# A minibinder against a ChrR-like cupin domain

The binder covered a patch of strands and loops on a ChrR-like cupin domain-containing protein from Croceicoccus, a surface mixing hydrophobic side chains, charges and exposed backbone. All structures and binding effects described here were predicted, and none was measured.

Target sequence: MSIDECLVPKEDRKWLQLAEGIDIQVLFSSNETGRWTVLIRGQKGASFARHKHYGAGEYYVVKGRMDYRMGSAVEGTYGYEPLGVVHEETTFTEYTELYFSNFGPVLFLDDDDNVISILDNYLLESLQNPEVPRG

Starting binder, 88 residues: GISDEEERAFQRLVVALARAYPGKMTTKDADEARDDYYEARRKGDPEEAYEKAYDLVAEFARKHGSNSDETRNVRQALEDLAEVLRRQ

The predicted pose of the binder on its target:
């Protein structure tokens, strides 16, 4: 049995800054399983950096459009990103909101494939509760 | 196969290590760490799997040094992994 069923009404959610031009709302996060789900908003021209999934991920473009070197994802697009995949840098070509759910950490990479930062359940907990150290 | 709890404990260790040594772990390091660990587990050798995890931590400490704050989280993650393996 799941420990917690939850309802997260829109009025109870806060936009927390992840990067320049990119904010998130935490919909679900579990320290027990490492699973987390956010709503991302990206301002036109903002970029979601190149990253590796160290657990499978999926997204759904709620509105807007994001482009990457090999294609684009417009409103209504669903994407599944298996464990191990590297997703290229993505640019929001218009204001975009997307649902982003992950079964493990997202590892942000520099140009030499070094892990420079991590988006996971612990970062989300820290962003929601600044007094809690990252994991 | 390994349990979700064990998979989670291993993920936490790799993440803790990457956080302790920002810019020092490559995506290849992360892949190799996982491959080595899972190979040992596939062979039914949890002691070897733990040794792979321990050796990874020791190698990073040797190459890049350590400090008490960051390495505390890594040590805790390693201890948590050991406990998960012991319970199985």
């Amino acid at each position: 049995m799941s420990i917690d069923e939850c309802l997260v009404p829109k009025e109870d959610r806060k936009w927390l800054q992840l990067a320049e031009g990119i904010d998130i709302q935490v919909l679900f996060s579990s320290n027990e399983t490492g699973r987390w789900t956010v709503l991302i908003r990206g301002q036109k021209g903002a970029s979601f950096a190149r990253h590796k999934h160290y657990g499978a991920g999926e997204y759904y473009v709620v509105k807007g459009r994001m482009d990457y070197r090999m294609g684009s994802a417009v409103e209504g697009t669903y994407g599944y990103e298996p464990l191990g995949v590297v997703h290229e840098e993505t640019t929001f070509t218009e204001y975009t909101e997307l649902y982003f759910s992950n079964f493990g950490p997202v590892l942000f990479l520099d140009d030499d494939d070094n892990v420079i930062s991590i988006l996971d359940n612990y970062l989300l907990e820290s962003l929601q509760n600044p007094e809690v150290p990252r994991g | 196969g390994i349990s979700d709890e064990e998979e989670r404990a291993f993920q936490r260790l790799v993440v803790a290590l990457a956080r302790a040594y920002p810019g020092k772990m490559t995506t290849k390091d992360a892949d190799e760490a996982r491959d080595d660990y899972y190979e040992a587990r596939r062979k039914g050798d949890p002691e070897e799997a733990y040794e792979k995890a321990y050796d990874l931590v020791a190698e990073f400490a040797r190459k890049h040094g350590s400090n008490s704050d960051e390495t505390r989280n890594v040590r805790q993650a390693l201890e948590d992994l050991a406990e998960v393996l012991r319970r199985q």

The binder's helix 1 ran from the target's Asn31–Gly34 loop past Tyr122, Tyr54 and Pro105 to Ile118 and Asp120. The following binder loop paired with the backbone of target Val115, and helix 2 faced target Lys52, Tyr54 and Asp113. Each step edited the best design so far.

## Helix 1 and the start of helix 2

The first step was R12L/P22E. The predicted verdict was a severely impaired binder. Binder Arg12, in helix 1, had rested on target Tyr122, while loop residue Pro22 grazed target Val115. The variant had no reliable pose, so neither edit could be singled out.

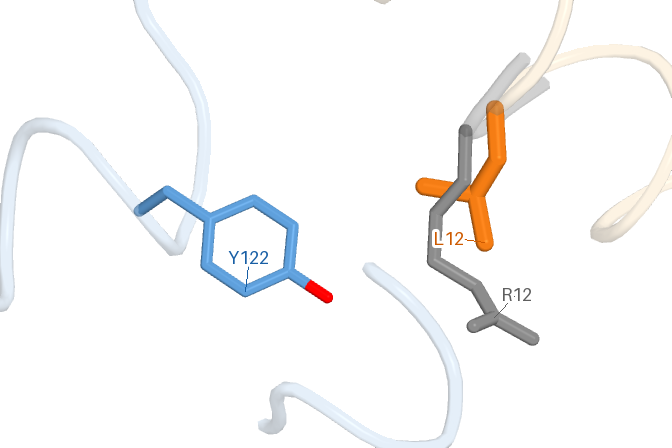
R12L beside target Tyr122, with the old side chain gray, the new one orange and the target blue. These views use one predicted model apiece and draw its polar contacts as dashes; a bond that most other predictions lack is treated as absent in the text.

With A18V/T27P/A30L, predicted affinity was badly compromised, and again no dependable complex emerged. Binder Ala18, in helix 1, had brushed target Val115 and Ile118. In helix 2, Thr27 had hydrogen-bonded to target Lys52 and the Asp113 backbone, and Ala30 to Tyr54. Proline lacks a backbone NH, and the other replacements add bulk; either change might have disturbed the fit.

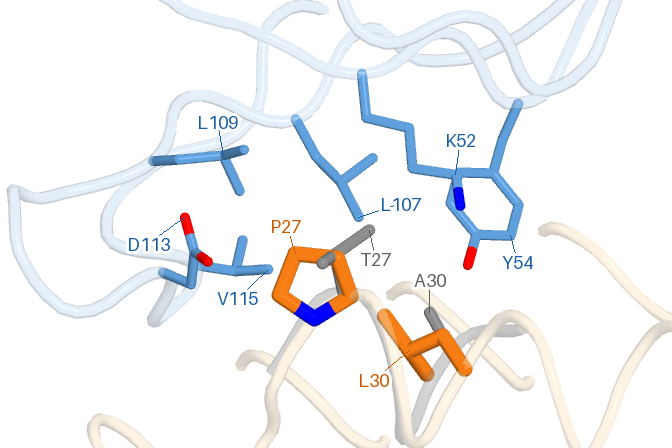
T27P and A30L near target Lys52, Tyr54 and Asp113.

R8H/K63R presumably made the binder superior to the best design so far. In helix 1, His8 kept arginine's hydrogen bond to the target Asn31 backbone and its packing on Thr33 and Gly34. It added packing on target Glu32 and Tyr122, plus a hydrogen bond to that tyrosine, as suits a compact polar ring. Binder position 63, in helix 3, made no lasting contact, so His8 was the likelier cause, though untested alone. Both edits were carried forward.

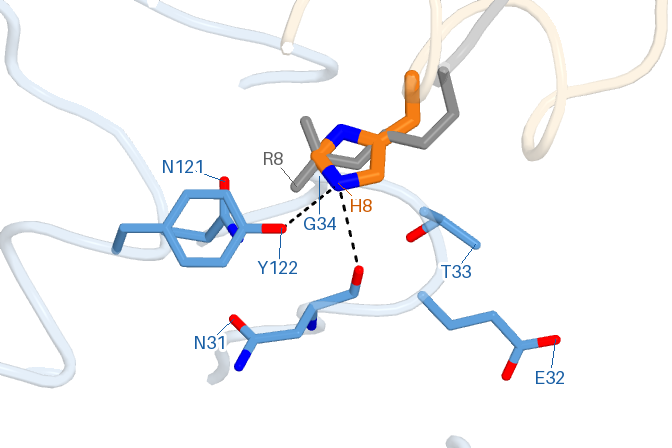
R8H among target Asn31, Glu32, Thr33, Gly34 and Tyr122.

The sequence containing Q11E/T27V was predicted to bind far more loosely, with no trustworthy pose. Binder Gln11, in helix 1, had hydrogen-bonded to the target Tyr54 backbone and packed on Tyr54 and Pro105. Glutamate would bring a charge there and lose the amide donor, while valine would remove binder Thr27's hydroxyl from beside target Lys52. This step could not separate the two.

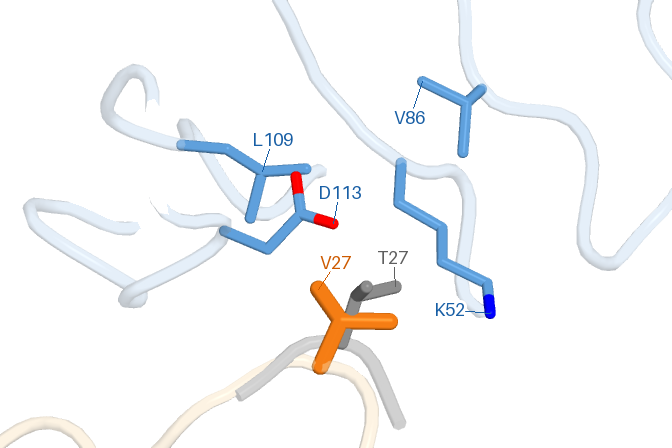
T27V near target Lys52, Leu109 and Asp113.

For D4E/R12H/D29Q, the computed verdict was an improved binder. In helix 1, Glu4 packed on target Thr33 as aspartate had, and His12 kept the Tyr122 contact while reaching Gly135. Binder position 29, in helix 2, stayed clear of the target. Binder Asn73 gained a hydrogen bond to the target Arg134 backbone, and Gly23 regained one to Val115 that had vanished with R8H/K63R. Engaging the target's C-terminal tail may have helped. All three edits were carried forward.

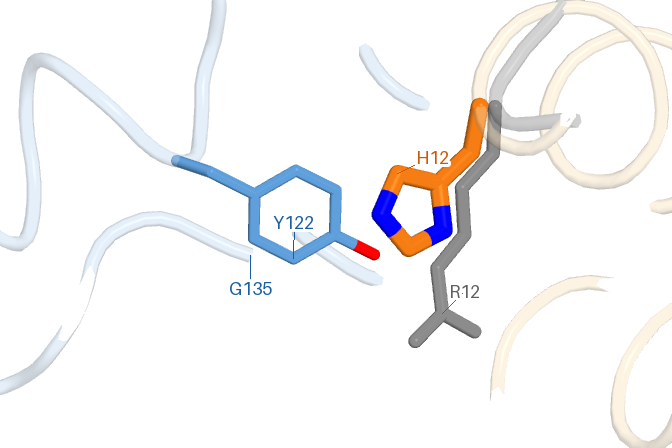
R12H beside target Tyr122 and Gly135.

## The end of helix 1 and the connecting loop

R19V/T26M sharply compromised predicted affinity. Binder Arg19, in helix 1, had packed on target Ile118, hydrogen-bonded to its backbone and formed a salt bridge with Asp120. Short, uncharged valine did none of this and packed on target Arg134 instead, while binder Asn73 lost the tail. Loop position 26 made only glancing contacts before and after, which pointed toward the loss of arginine.

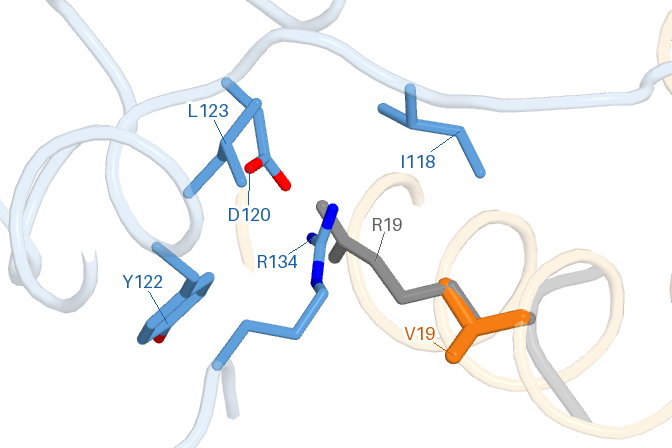
R19V near target Ile118, Asp120 and Arg134.

V14S/T27V/E70S was expected to leave the binder far inferior. In helix 1, small, polar Ser14 lost valine's packing on target Tyr54, and binder Ala30 lost its hydrogen bond to that residue. Binder Val27 reproduced threonine's current contacts, packing on target Lys52, Leu109 and Asp113 with the backbone bond intact. Position 70, in helix 4, had no steady partner. Uncovering the tyrosine seemed the likeliest cost.

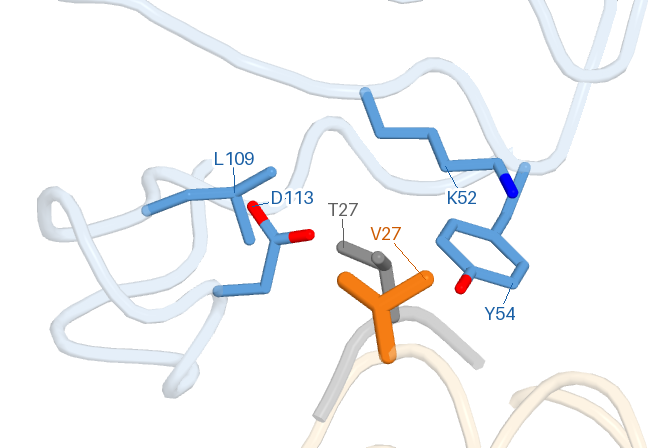
T27V with target Lys52, Tyr54, Leu109 and Asp113.

The sequence with E5Q/F10Y/G23Q bound much more loosely in the prediction. Binder positions 5 and 10, in helix 1, remained peripheral. In the loop, Gln23 kept the backbone bond to target Val115 and added packing on Ile116, though binder Asn73 lost its bond to Arg134. These contacts hardly explained so large a drop; the loop may need a backbone shape that glycine adopts more easily.

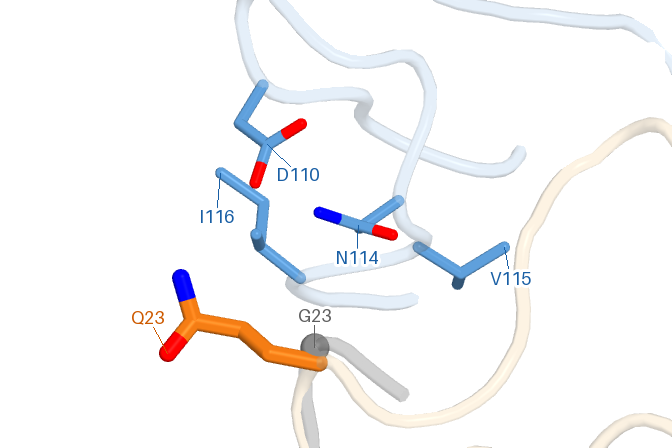
G23Q beside target Val115 and Ile116.

On P22L/A30V, the predicted verdict was an equivalent binder, and the edits were not kept. Binder Leu22 packed on target Val115 and Ile116, where proline had made little contact. Binder Val30 still lay on target Tyr54 but lost the backbone hydrogen bond, and His8 lost its bond to Tyr122. Gains and losses may have cancelled.

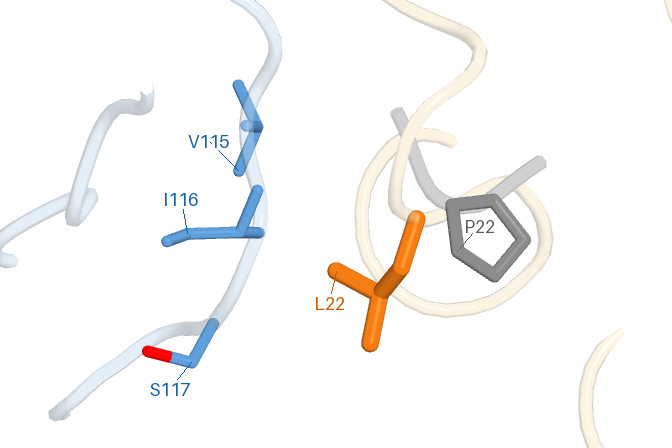
P22L beside target Val115 and Ile116.

Under A16R/P22L/N73R, computed affinity was heavily compromised. Binder Leu22 packed as in the previous step, and Arg16, in helix 1, settled against target Gly135, which alanine had skimmed. In helix 4, Arg73 gave up asparagine's bond to the target Arg134 backbone and its packing on Gly135. Binder His8 also left target Tyr122. Two new positive charges near Arg134 may have been unfavorable.

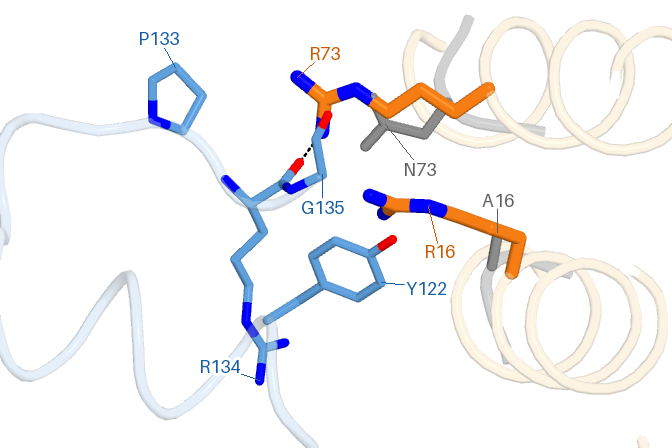
N73R and A16R near target Arg134 and Gly135.

V15L/A16E/R19W presumably made the binder much inferior, and no credible pose was found. In helix 1, Val15 had fitted against target Pro105 and Ile118, and Ala16 had just reached Gly135. Larger residues may have crowded this face, and tryptophan could not replace binder Arg19's salt bridge to target Asp120.

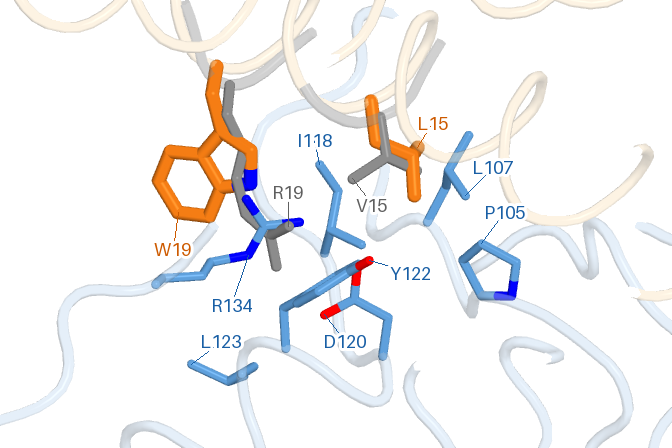
R19W and V15L near target Pro105, Ile118 and Asp120.

## The Asn31–Gly34 loop and the Tyr54 patch

The sequence carrying E4M/F10Y was predicted to bind more loosely. Binder Met4 only brushed target Met1 and Thr33, whereas glutamate had packed on Thr33. Binder Tyr10, like phenylalanine, scarcely met target Tyr54. The contacts explained little, although an acidic residue near a helix's N-terminus often stabilizes it.

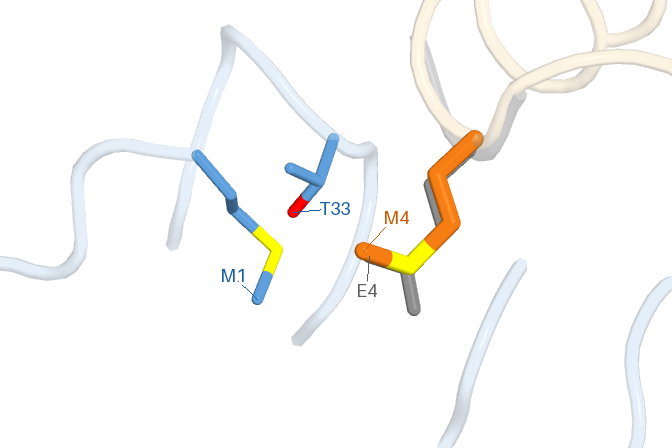
E4M near target Met1 and Thr33.

For E5R/T27V, the modelled verdict was an equivalent binder, so neither edit was kept. Reversing the charge at binder position 5 made a salt bridge with target Glu32, but binder Ala18 and Gly23 lost their contacts with Val115. Binder Val27 again matched threonine's contacts. Its apparent tolerance here suggested that its companion edits drove the earlier losses.

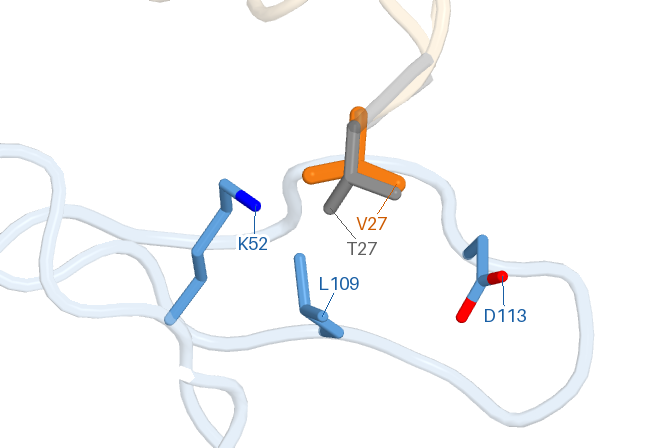
T27V beside target Lys52, Leu109 and Asp113.

H8Q/H12L/R34I greatly compromised predicted affinity. Binder Gln8 retained only a faint contact with target Thr33, and Leu12 left Tyr122 and Gly135. In helix 2, Ile34 packed on target Tyr54 as arginine had. Binder Gln11 also lost target Pro105, and Val14 lost Tyr54, suggesting that helix 1 had loosened without its histidines.

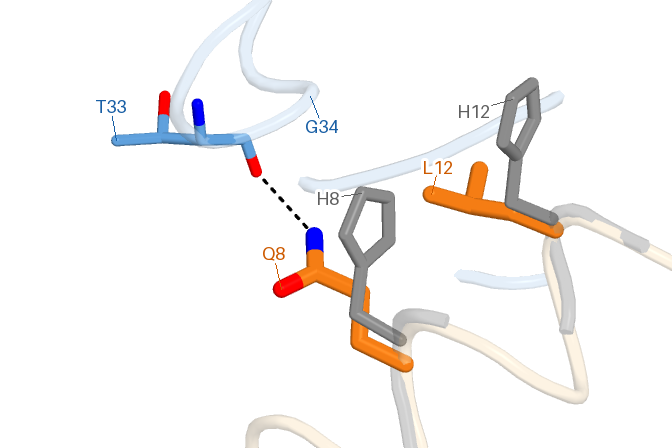
H8Q and H12L near target Thr33 and Gly34, with the old binder laid onto the new pose.

F10M/R34A was expected to make the binder inferior to the best design so far. Binder Met10 lost phenylalanine's marginal contact with target Tyr54, and Ala34 barely reached the ring on which arginine had packed. Both edits thinned the cover over this tyrosine, plausibly accounting for the decline.

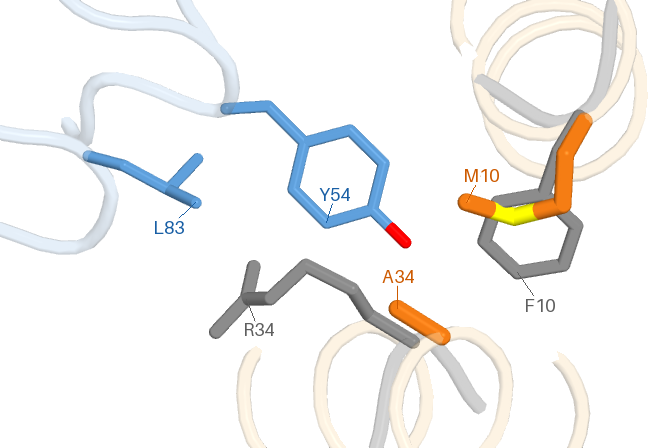
R34A and F10M near target Tyr54 and Leu83.

## The two ends of the helix 1 interface

The sequence containing H8R/R19I/D31E was computed to bind far more loosely, without a reliable pose. It undid the binder's His8 edit, removed the charge facing target Asp120, and lengthened helix 2's Asp31, the salt-bridge partner of target Lys52. Arg8 had been compatible with a pose in the starting design, so suspicion fell more on the other edits.

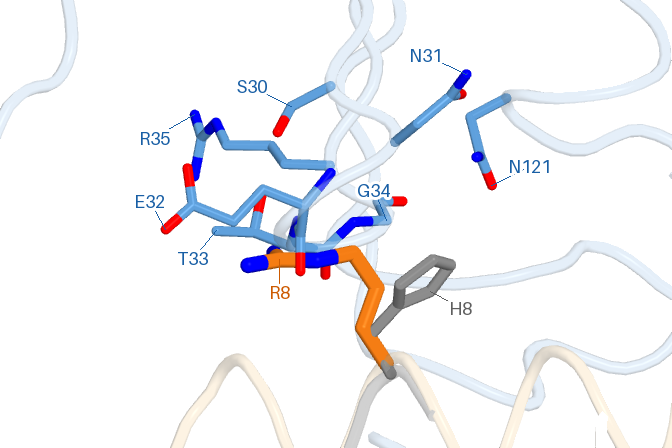
H8R near target Asn31 to Gly34, with the variant laid onto the earlier design's pose.

For H8N/F10Q/R19K, the predicted verdict was an equivalent binder, and it was not adopted. Binder Asn8 lost target Tyr122 but hydrogen-bonded to the backbones of Asn31 and Glu32, while Gln10 stayed marginal. Binder Lys19 lost the bond to the target Ile118 backbone yet kept the packing and the Asp120 salt bridge. A long, positive side chain appeared sufficient there.

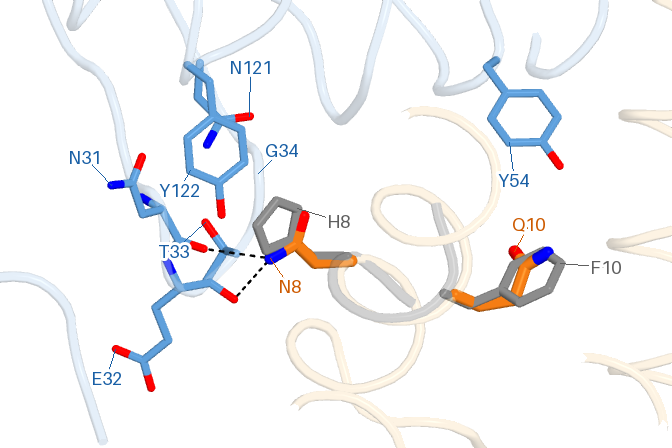
H8N and F10Q with target Asn31, Glu32, Tyr54 and Tyr122.

With H8N/M25Q/R34M, predicted affinity was severely compromised. Binder Asn8 bonded as in the previous step, and Met34 kept the packing on target Tyr54. In the loop, however, Gln25 lost methionine's backbone bond to target Val115 and only grazed Asp112. Binder Gly23 lost its Val115 bond too, and Arg19 its bonds to Ile118 and Asp120. Methionine may have held the loop in shape, although M25Q was never tested alone.

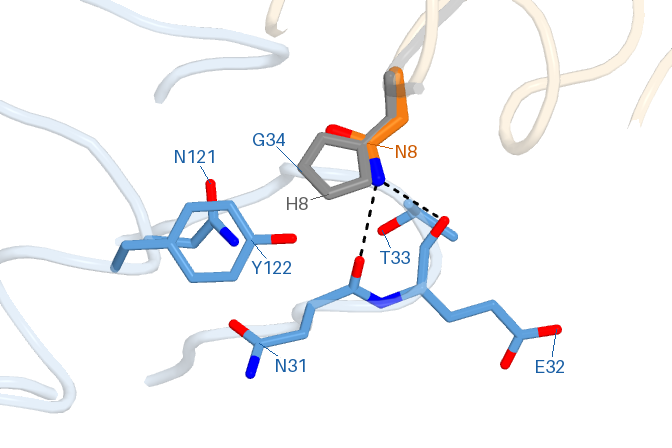
H8N among target Asn31, Glu32, Thr33 and Gly34.

## What the target asks of a binder

The best design overall carried D4E/R8H/R12H/D29Q/K63R. It was predicted to bind far better than the start, with a confidently modelled interface.

Final sequence: GISEEEEHAFQHLVVALARAYPGKMTTKQADEARDDYYEARRKGDPEEAYEKAYDLVAEFARRHGSNSDETRNVRQALEDLAEVLRRQ

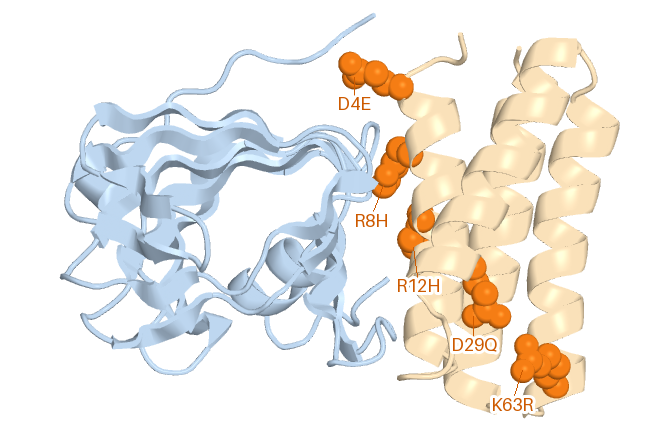
The final complex, with the target pale blue, the binder pale orange and the side chains changed from the start as orange spheres.

The predictions favored histidines at binder positions 8 and 12, both against target Tyr122, with asparagine a workable alternative at 8. Position 19 wanted a long, positive side chain for target Ile118 and Asp120. Target Tyr54 was best covered by the binder's Gln11, Val14, a small residue at 30 and a sizeable one at 34, with Val15 on neighboring Pro105 and Ile118.

Binder Gly23 and Met25 supplied backbone pairing with target Val115, and threonine or valine at 27 did so with Asp113. The favored design also kept binder Asp31 opposite target Lys52 and Asn73 against the tail.

The predictions argued against leucine at binder position 12, uncharged residues at 19, glutamine at 23 or 25, and trimming the side chains over target Tyr54. Extra peripheral contacts from binder positions 5 and 22 brought no net gain. Because every step combined edits, these preferences remain inferences.